# Antibody variants against a DUF5615 domain-containing protein

The target is a bacterial DUF5615 domain-containing protein.

Target sequence: MKIWVDAQLPPTLASWLTETFGLEASALRDLGLRDAQDMEIFGAARAENVVIITKDSDFIDLVCRLGSPPQILWLTCGNVTNRNLRKLLMATLPNALEQLQQGEMIVEITNTP

Starting antibody Fv, numbered sequentially along each chain: VH: QVQLQESGPGLVKPSETLSLTCTVSGFSIGENVWHWVRQAPGKGLEWLGVILGGSNTRYNTPFTSRLTISVDTSKNQFSLKLSSVTAADTAVYYCARTYSGAFDHWGQGTLVTVSS VL: EIVLTQSPDFQSVTPKEKVTITCRASQSISSFLHWYQQKPDQSPKLLIKHISTLESGIPSRFSGSGSGTDFTLTINSLEAEDAATYYCQQFDWFSDTFGQGTKLEIK

All structures and effects on binding described here are a prediction model's presumably reasonable guesses, not measurements.

## The heavy-chain loops and light-chain CDR-L3

With heavy-chain N56W, predicted affinity falls sharply. In the starting design, our parent sequence, heavy-chain Asn56 in CDR-H2 hydrogen-bonds to the backbone of target Met90 and rests against target Pro94. Tryptophan may be too bulky to take over that role, but the mutant cannot be placed reliably on the target, so its contacts are unknown.

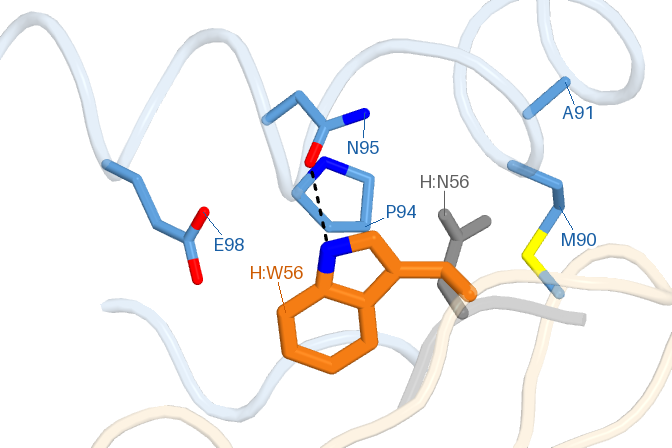
Heavy-chain N56W is shown with the old side chain gray, the new one orange, and target residues including Met90 and Pro94 blue. These views use one predicted model apiece and draw its polar contacts as dashes; the text goes by what most predictions agree on, which may be fewer bonds.

Heavy-chain E31D + light-chain F94Q is expected to be a weaker binder. In the parent sequence, heavy-chain Glu31 forms a salt bridge with target Arg83, while light-chain Phe94 lies against target Met1, Leu23, Leu97, Glu98 and Gln101. The mutant's binding geometry is uncertain. Aspartate's shorter reach could matter, as could putting a polar amide on a partly hydrophobic patch.

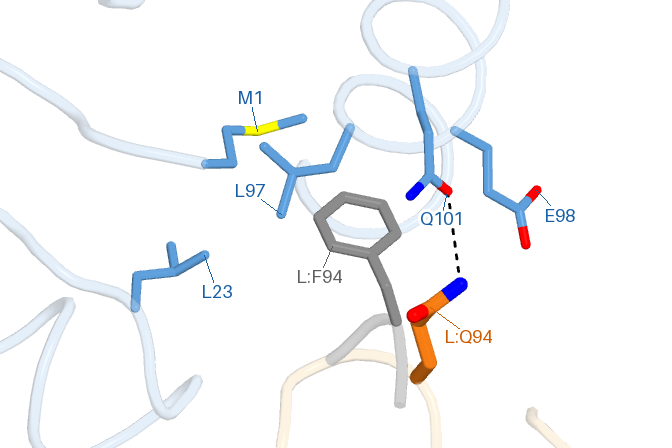
Light-chain F94Q is shown with target Met1, Leu23, Leu97, Glu98 and Gln101.

For heavy-chain S100D + light-chain F94W, the predicted effect is strongly negative, and no dependable complex emerges. Heavy-chain Ser100 in CDR-H3 makes a backbone-to-backbone hydrogen bond with target Glu19, so aspartate might bring like charges together. Tryptophan keeps light-chain position 94 aromatic but may not fit where phenylalanine does.

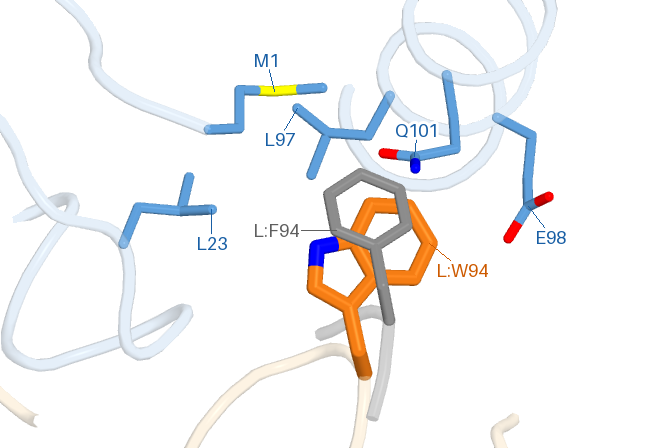
Light-chain F94W appears beside target Met1, Leu23, Leu97, Glu98 and Gln101.

The modelled interaction gets much weaker with heavy-chain V33Y + N56I. Heavy-chain Val33 in CDR-H1 normally sits against target Thr20, where tyrosine may be crowded, and isoleucine cannot reproduce the side-chain hydrogen bonding of heavy-chain Asn56. Both explanations rest on the old contacts, since the new arrangement is unresolved.

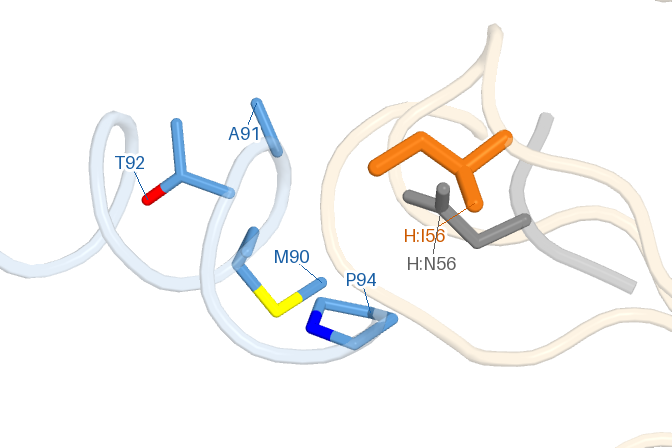
Heavy-chain N56I is drawn with target Met90, Ala91, Thr92 and Pro94.

Light-chain D92N + W93F is predicted to be deleterious. In the parent sequence, still the starting design, light-chain Asp92 contacts target Leu23. Light-chain Trp93 lies against target Phe21 and Pro94 and shares a backbone hydrogen bond with the former. The mutant removes a charge and shrinks a ring, but without a trustworthy structure or separate mutants, neither change can be blamed.

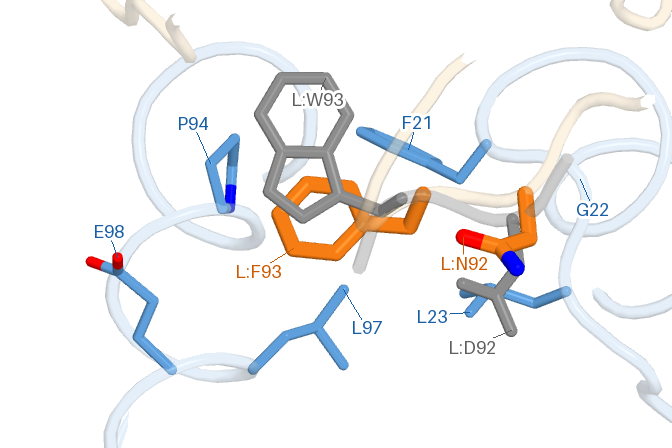
Light-chain D92N + W93F is shown with target residues including Phe21, Leu23 and Pro94.

## Around target residues 18 to 24

With light-chain S31K + F91H, predicted affinity rises sharply, and this mutant becomes the parent sequence. Light-chain Phe91 only grazes target Phe21 and Gly22, whereas histidine hydrogen-bonds to the backbone of the first and settles against the second. Light-chain Ser31 has no lasting contact, and lysine just brushes target Thr18. A ring that can satisfy an exposed backbone group is a plausible explanation, although the two mutations are not separated.

Neighbouring contacts shift too. Light-chain Trp93 trades its hydrogen bond and packing with target Phe21 for contact with target Leu23 and Glu98, and light-chain Phe94 leaves target Met1.

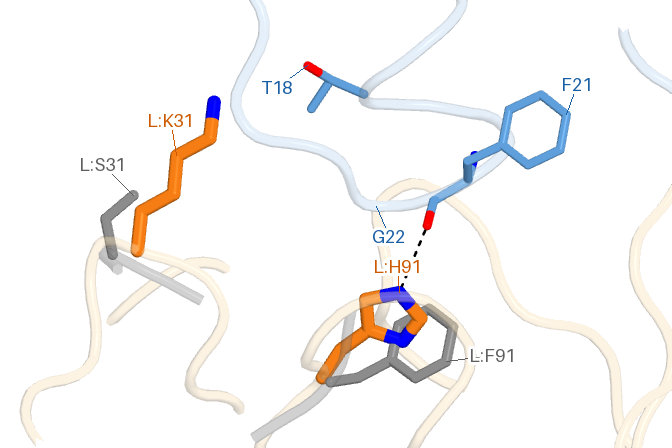
Light-chain S31K + F91H appears with target Thr18, Phe21 and Gly22.

The predicted effect of heavy-chain E31I + Y99K is negative. In this parent sequence, heavy-chain Glu31 merely skims target Met90, as does isoleucine. Heavy-chain Tyr99 both touches and hydrogen-bonds to target Glu19. Lysine keeps the packing but forms neither that bond nor a salt bridge, a reminder that nearby opposite charges need not pair. Light-chain Trp93 also loses contact with target Glu98.

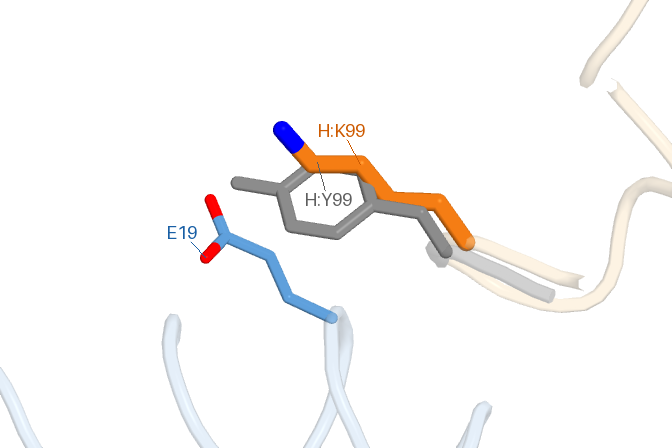
Heavy-chain Y99K is shown beside target Glu19.

Light-chain W93F alone is predicted to be beneficial and joins the parent sequence. Tryptophan contacts target Leu23, Leu97, Glu98 and Gln101, of which phenylalanine keeps Leu97 and Glu98. The smaller ring may fit more easily, though the contacts do not explain the gain. The earlier mutant containing W93F also carried light-chain D92N and lacked light-chain S31K + F91H, so either difference could account for the contrast.

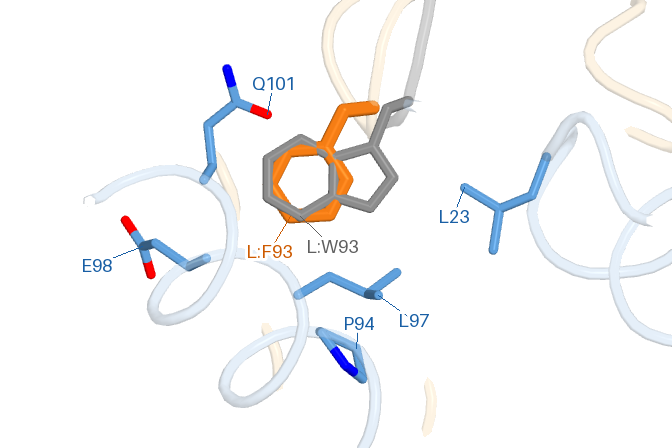
Light-chain W93F is drawn with target Leu23, Pro94, Leu97, Glu98 and Gln101.

Heavy-chain V33N + light-chain F32Y is expected to be a far weaker binder, with no well-defined placement on the target. Heavy-chain Val33 offers target Thr20 a nonpolar surface, and light-chain Phe32 in CDR-L1 spreads across target Thr18, Gly22, Leu23 and Glu24. Both mutations add polar groups, which may be costly to bury without hydrogen-bond partners.

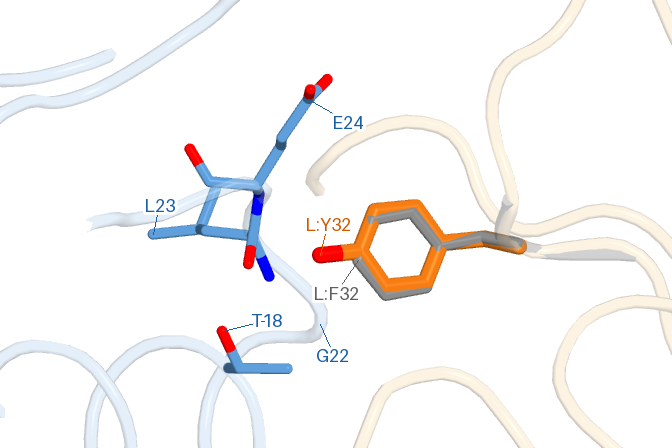
Light-chain F32Y is overlaid on the parent sequence's pose, beside target Thr18, Gly22, Leu23 and Glu24.

## CDR-H1 and CDR-H2 near target Met90

Heavy-chain G53K + Y99K makes the modelled interaction much weaker. Heavy-chain Gly53 lies just within reach of target Met90, where a long, charged side chain may be hard to accommodate. Replacing heavy-chain Tyr99 again removes the hydroxyl available to target Glu19. The mutant's structure is too uncertain to check either idea.

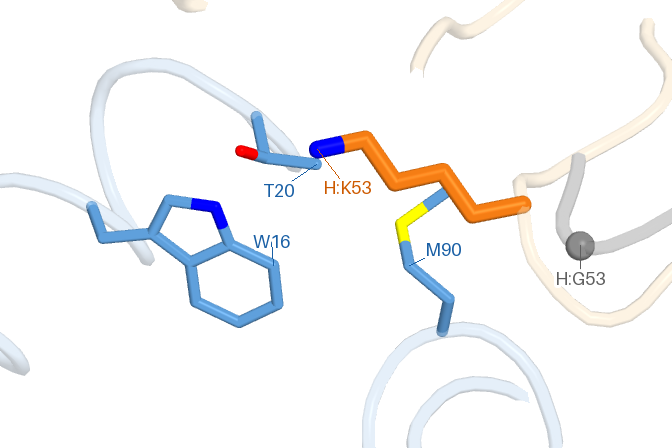
Heavy-chain G53K is superimposed on the parent sequence's pose, with target Trp16, Thr20 and Met90.

Predicted affinity falls with heavy-chain G53P + R58S. Proline gains packing against target Phe21 and Met90, but serine gives up heavy-chain Arg58's hydrogen bond to target Asn95 and salt bridge with target Glu98. Elsewhere, heavy-chain Val33 leaves target Thr20, heavy-chain Asn56 loses a hydrogen bond to the backbone of target Ala91, and light-chain Ser30 gains one to target Glu24. The losses presumably outweigh the gains.

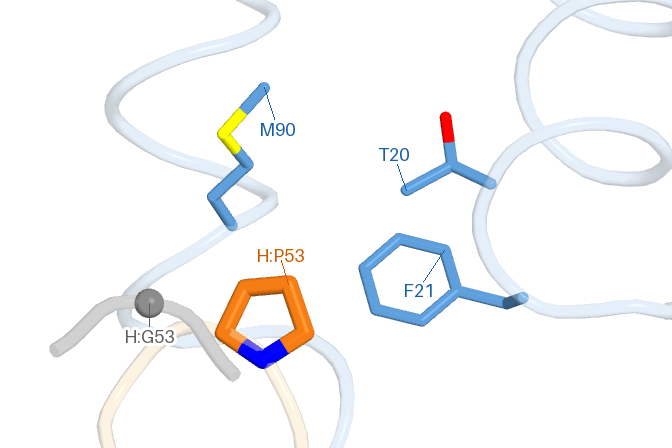
Heavy-chain G53P appears with target Thr20, Phe21 and Met90.

Heavy-chain G30S + V33D is predicted to be strongly deleterious. Serine, like glycine, hardly reaches target Met90. Aspartate replaces valine's packing against target Thr20 with glancing contact to target Thr20, Phe21 and Met90, possibly stranding a charge in largely nonpolar surroundings. Meanwhile, heavy-chain Arg58 adds packing against target Glu98, and light-chain Phe94 exchanges target Pro94 for Gln101.

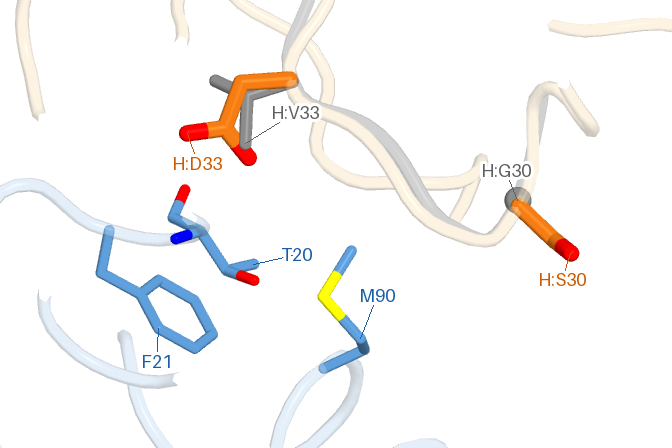
Heavy-chain G30S + V33D is shown with target Thr20, Phe21 and Met90.

Heavy-chain N32E has a large negative predicted effect. Both side chains make only marginal contact with target Met90, so the contacts offer no explanation. An effect on the shape of CDR-H1 is one possibility.

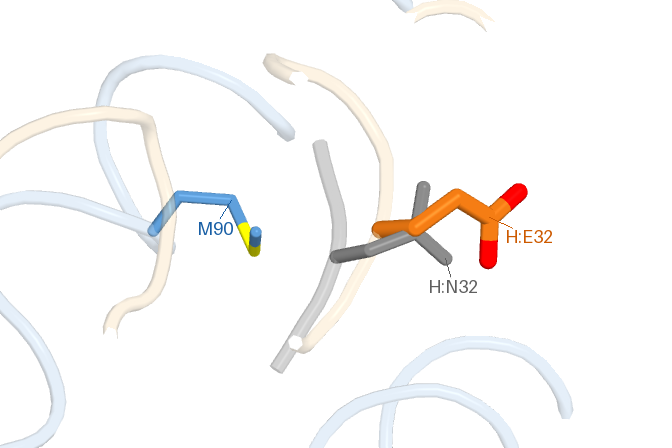
Heavy-chain N32E is drawn beside target Met90.

Heavy-chain G30T + L52W is expected to be a stronger binder and becomes the parent sequence. Threonine, like glycine, only brushes target Met90. Tryptophan takes over leucine's contacts with target Phe21 and Pro94, and its broad face may cover those rings better, though neither mutation is tested alone. Light-chain His91 gains a hydrogen bond to the backbone of target Gly22, while heavy-chain Asn56 loses its bond to target Ala91. Light-chain Phe94 shifts from target Pro94 to Gln101.

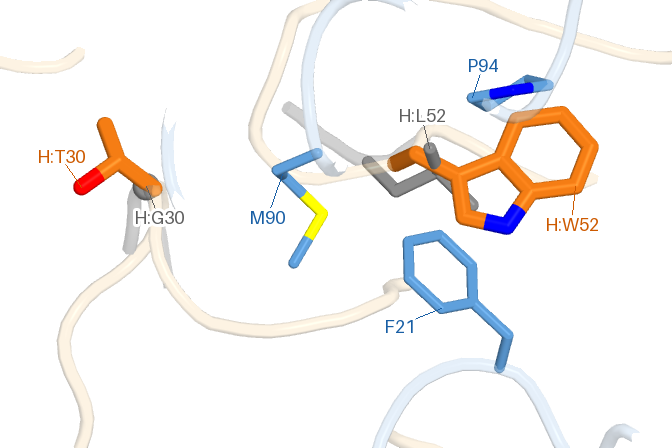
Heavy-chain G30T + L52W appears with target Phe21, Met90 and Pro94.

## The aromatic residues of CDR-L3 and CDR-H3

With heavy-chain G53Y + light-chain F94N, predicted affinity falls steeply. Tyrosine makes fuller contact with target Met90 than glycine does. Asparagine, however, offers only a hydrogen bond to target Gln101, where phenylalanine covers target Met1, Leu97, Glu98 and Gln101. That is probably a poor exchange for buried nonpolar surface. Heavy-chain Arg58 also loses its salt bridge with target Glu98 and light-chain Phe93 leaves target Phe21, although heavy-chain Asn56 regains its bond to target Ala91.

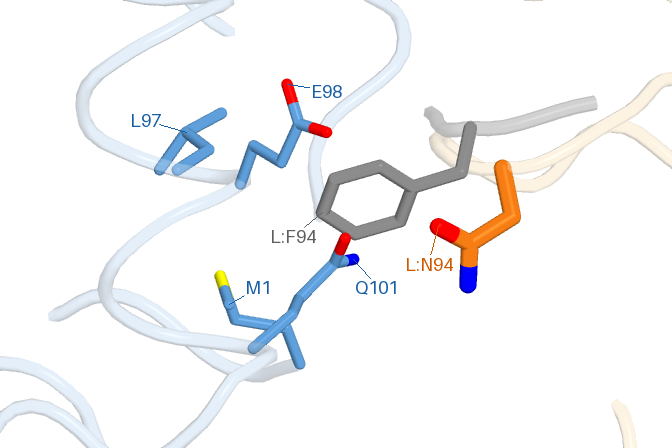
Light-chain F94N is shown with target Met1, Leu97, Glu98 and Gln101.

The modelled interaction gets weaker with heavy-chain Y99T + light-chain F93M. Threonine, like tyrosine in this parent sequence, rests against target Glu19. Light-chain Phe93 now contacts target Phe21, Leu23, Pro94 and Leu97. Methionine keeps the leucines and adds target Met1 but loses the rings, which may prefer an aromatic partner.

Heavy-chain Asn56 and Arg58 gain hydrogen bonds to target Ala91 and Asn95, respectively, and heavy-chain Ser100 reaches target Thr18. Against that, light-chain His91 loses its bond to target Gly22, and light-chain Phe94 leaves target Gln101.

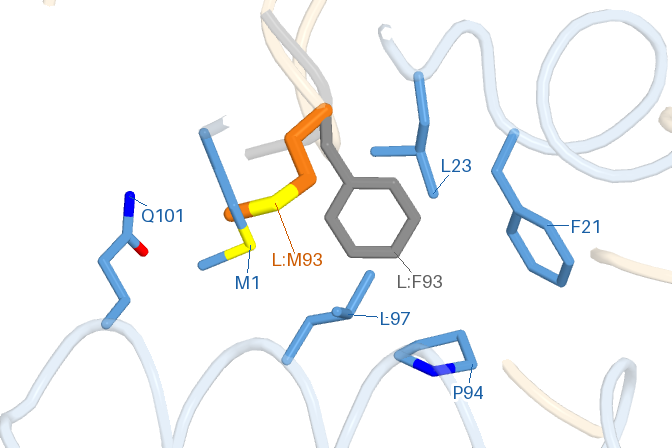
Light-chain F93M is drawn with target residues including Met1, Phe21, Leu23, Pro94 and Leu97.

For heavy-chain Y99N, the predicted effect is negative, and the parent sequence stays. Asparagine scarcely reaches target Glu19, against which tyrosine packs. Heavy-chain Asn56 recovers its hydrogen bond to target Ala91, but this apparently does not make up for the missing ring.

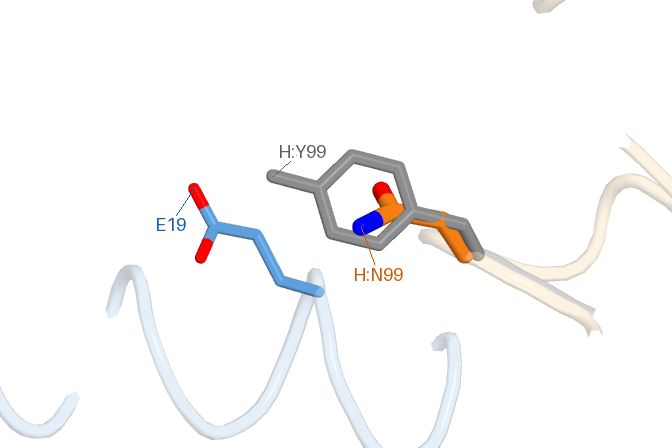
Heavy-chain Y99N appears beside target Glu19.

## The whole interface

The best design in the series carries heavy-chain G30T + L52W and light-chain S31K + F91H + W93F. It is expected to be a much stronger binder than the starting design, and its interface is predicted with confidence.

Final sequence: VH: QVQLQESGPGLVKPSETLSLTCTVSGFSITENVWHWVRQAPGKGLEWLGVIWGGSNTRYNTPFTSRLTISVDTSKNQFSLKLSSVTAADTAVYYCARTYSGAFDHWGQGTLVTVSS VL: EIVLTQSPDFQSVTPKEKVTITCRASQSISKFLHWYQQKPDQSPKLLIKHISTLESGIPSRFSGSGSGTDFTLTINSLEAEDAATYYCQQHDFFSDTFGQGTKLEIK

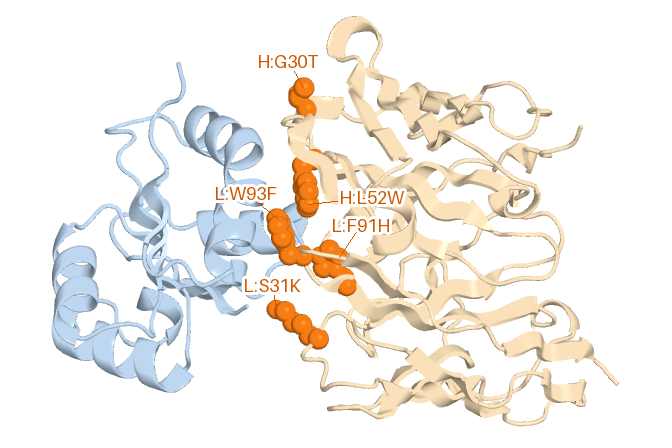
The final complex shows the target in pale blue and the antibody in pale orange, with side chains that differ from the start as orange spheres.

The predictions favor aromatic side chains over the target's nonpolar surface. Heavy-chain Trp52 and light-chain Phe93 share target Phe21 and Pro94, light-chain Phe94 covers the patch around target Met1 and Leu97, and light-chain Phe32 lies across target Thr18 and Gly22 to Glu24. Size matters by position: phenylalanine is preferred to tryptophan at light-chain 93 once light-chain S31K + F91H is present.

Polar groups are favored where they have partners. Light-chain His91 bonds to the backbone of target Phe21 and Gly22, and light-chain Ser30 to target Glu24. Heavy-chain Glu31 and Arg58 pair with target Arg83 and Glu98, respectively. Target Glu19 meets both the backbone of heavy-chain Ser100 and the ring of heavy-chain Tyr99.

The predictions argue most directly against heavy-chain N32E and Y99N, and against N56W, where a compact amide is preferred beside target Pro94. More tentatively, because the evidence comes from paired mutations, they favor keeping a small nonpolar valine at heavy-chain 33 and glycine at heavy-chain 53, and avoiding polar or bulkier replacements for light-chain Phe94.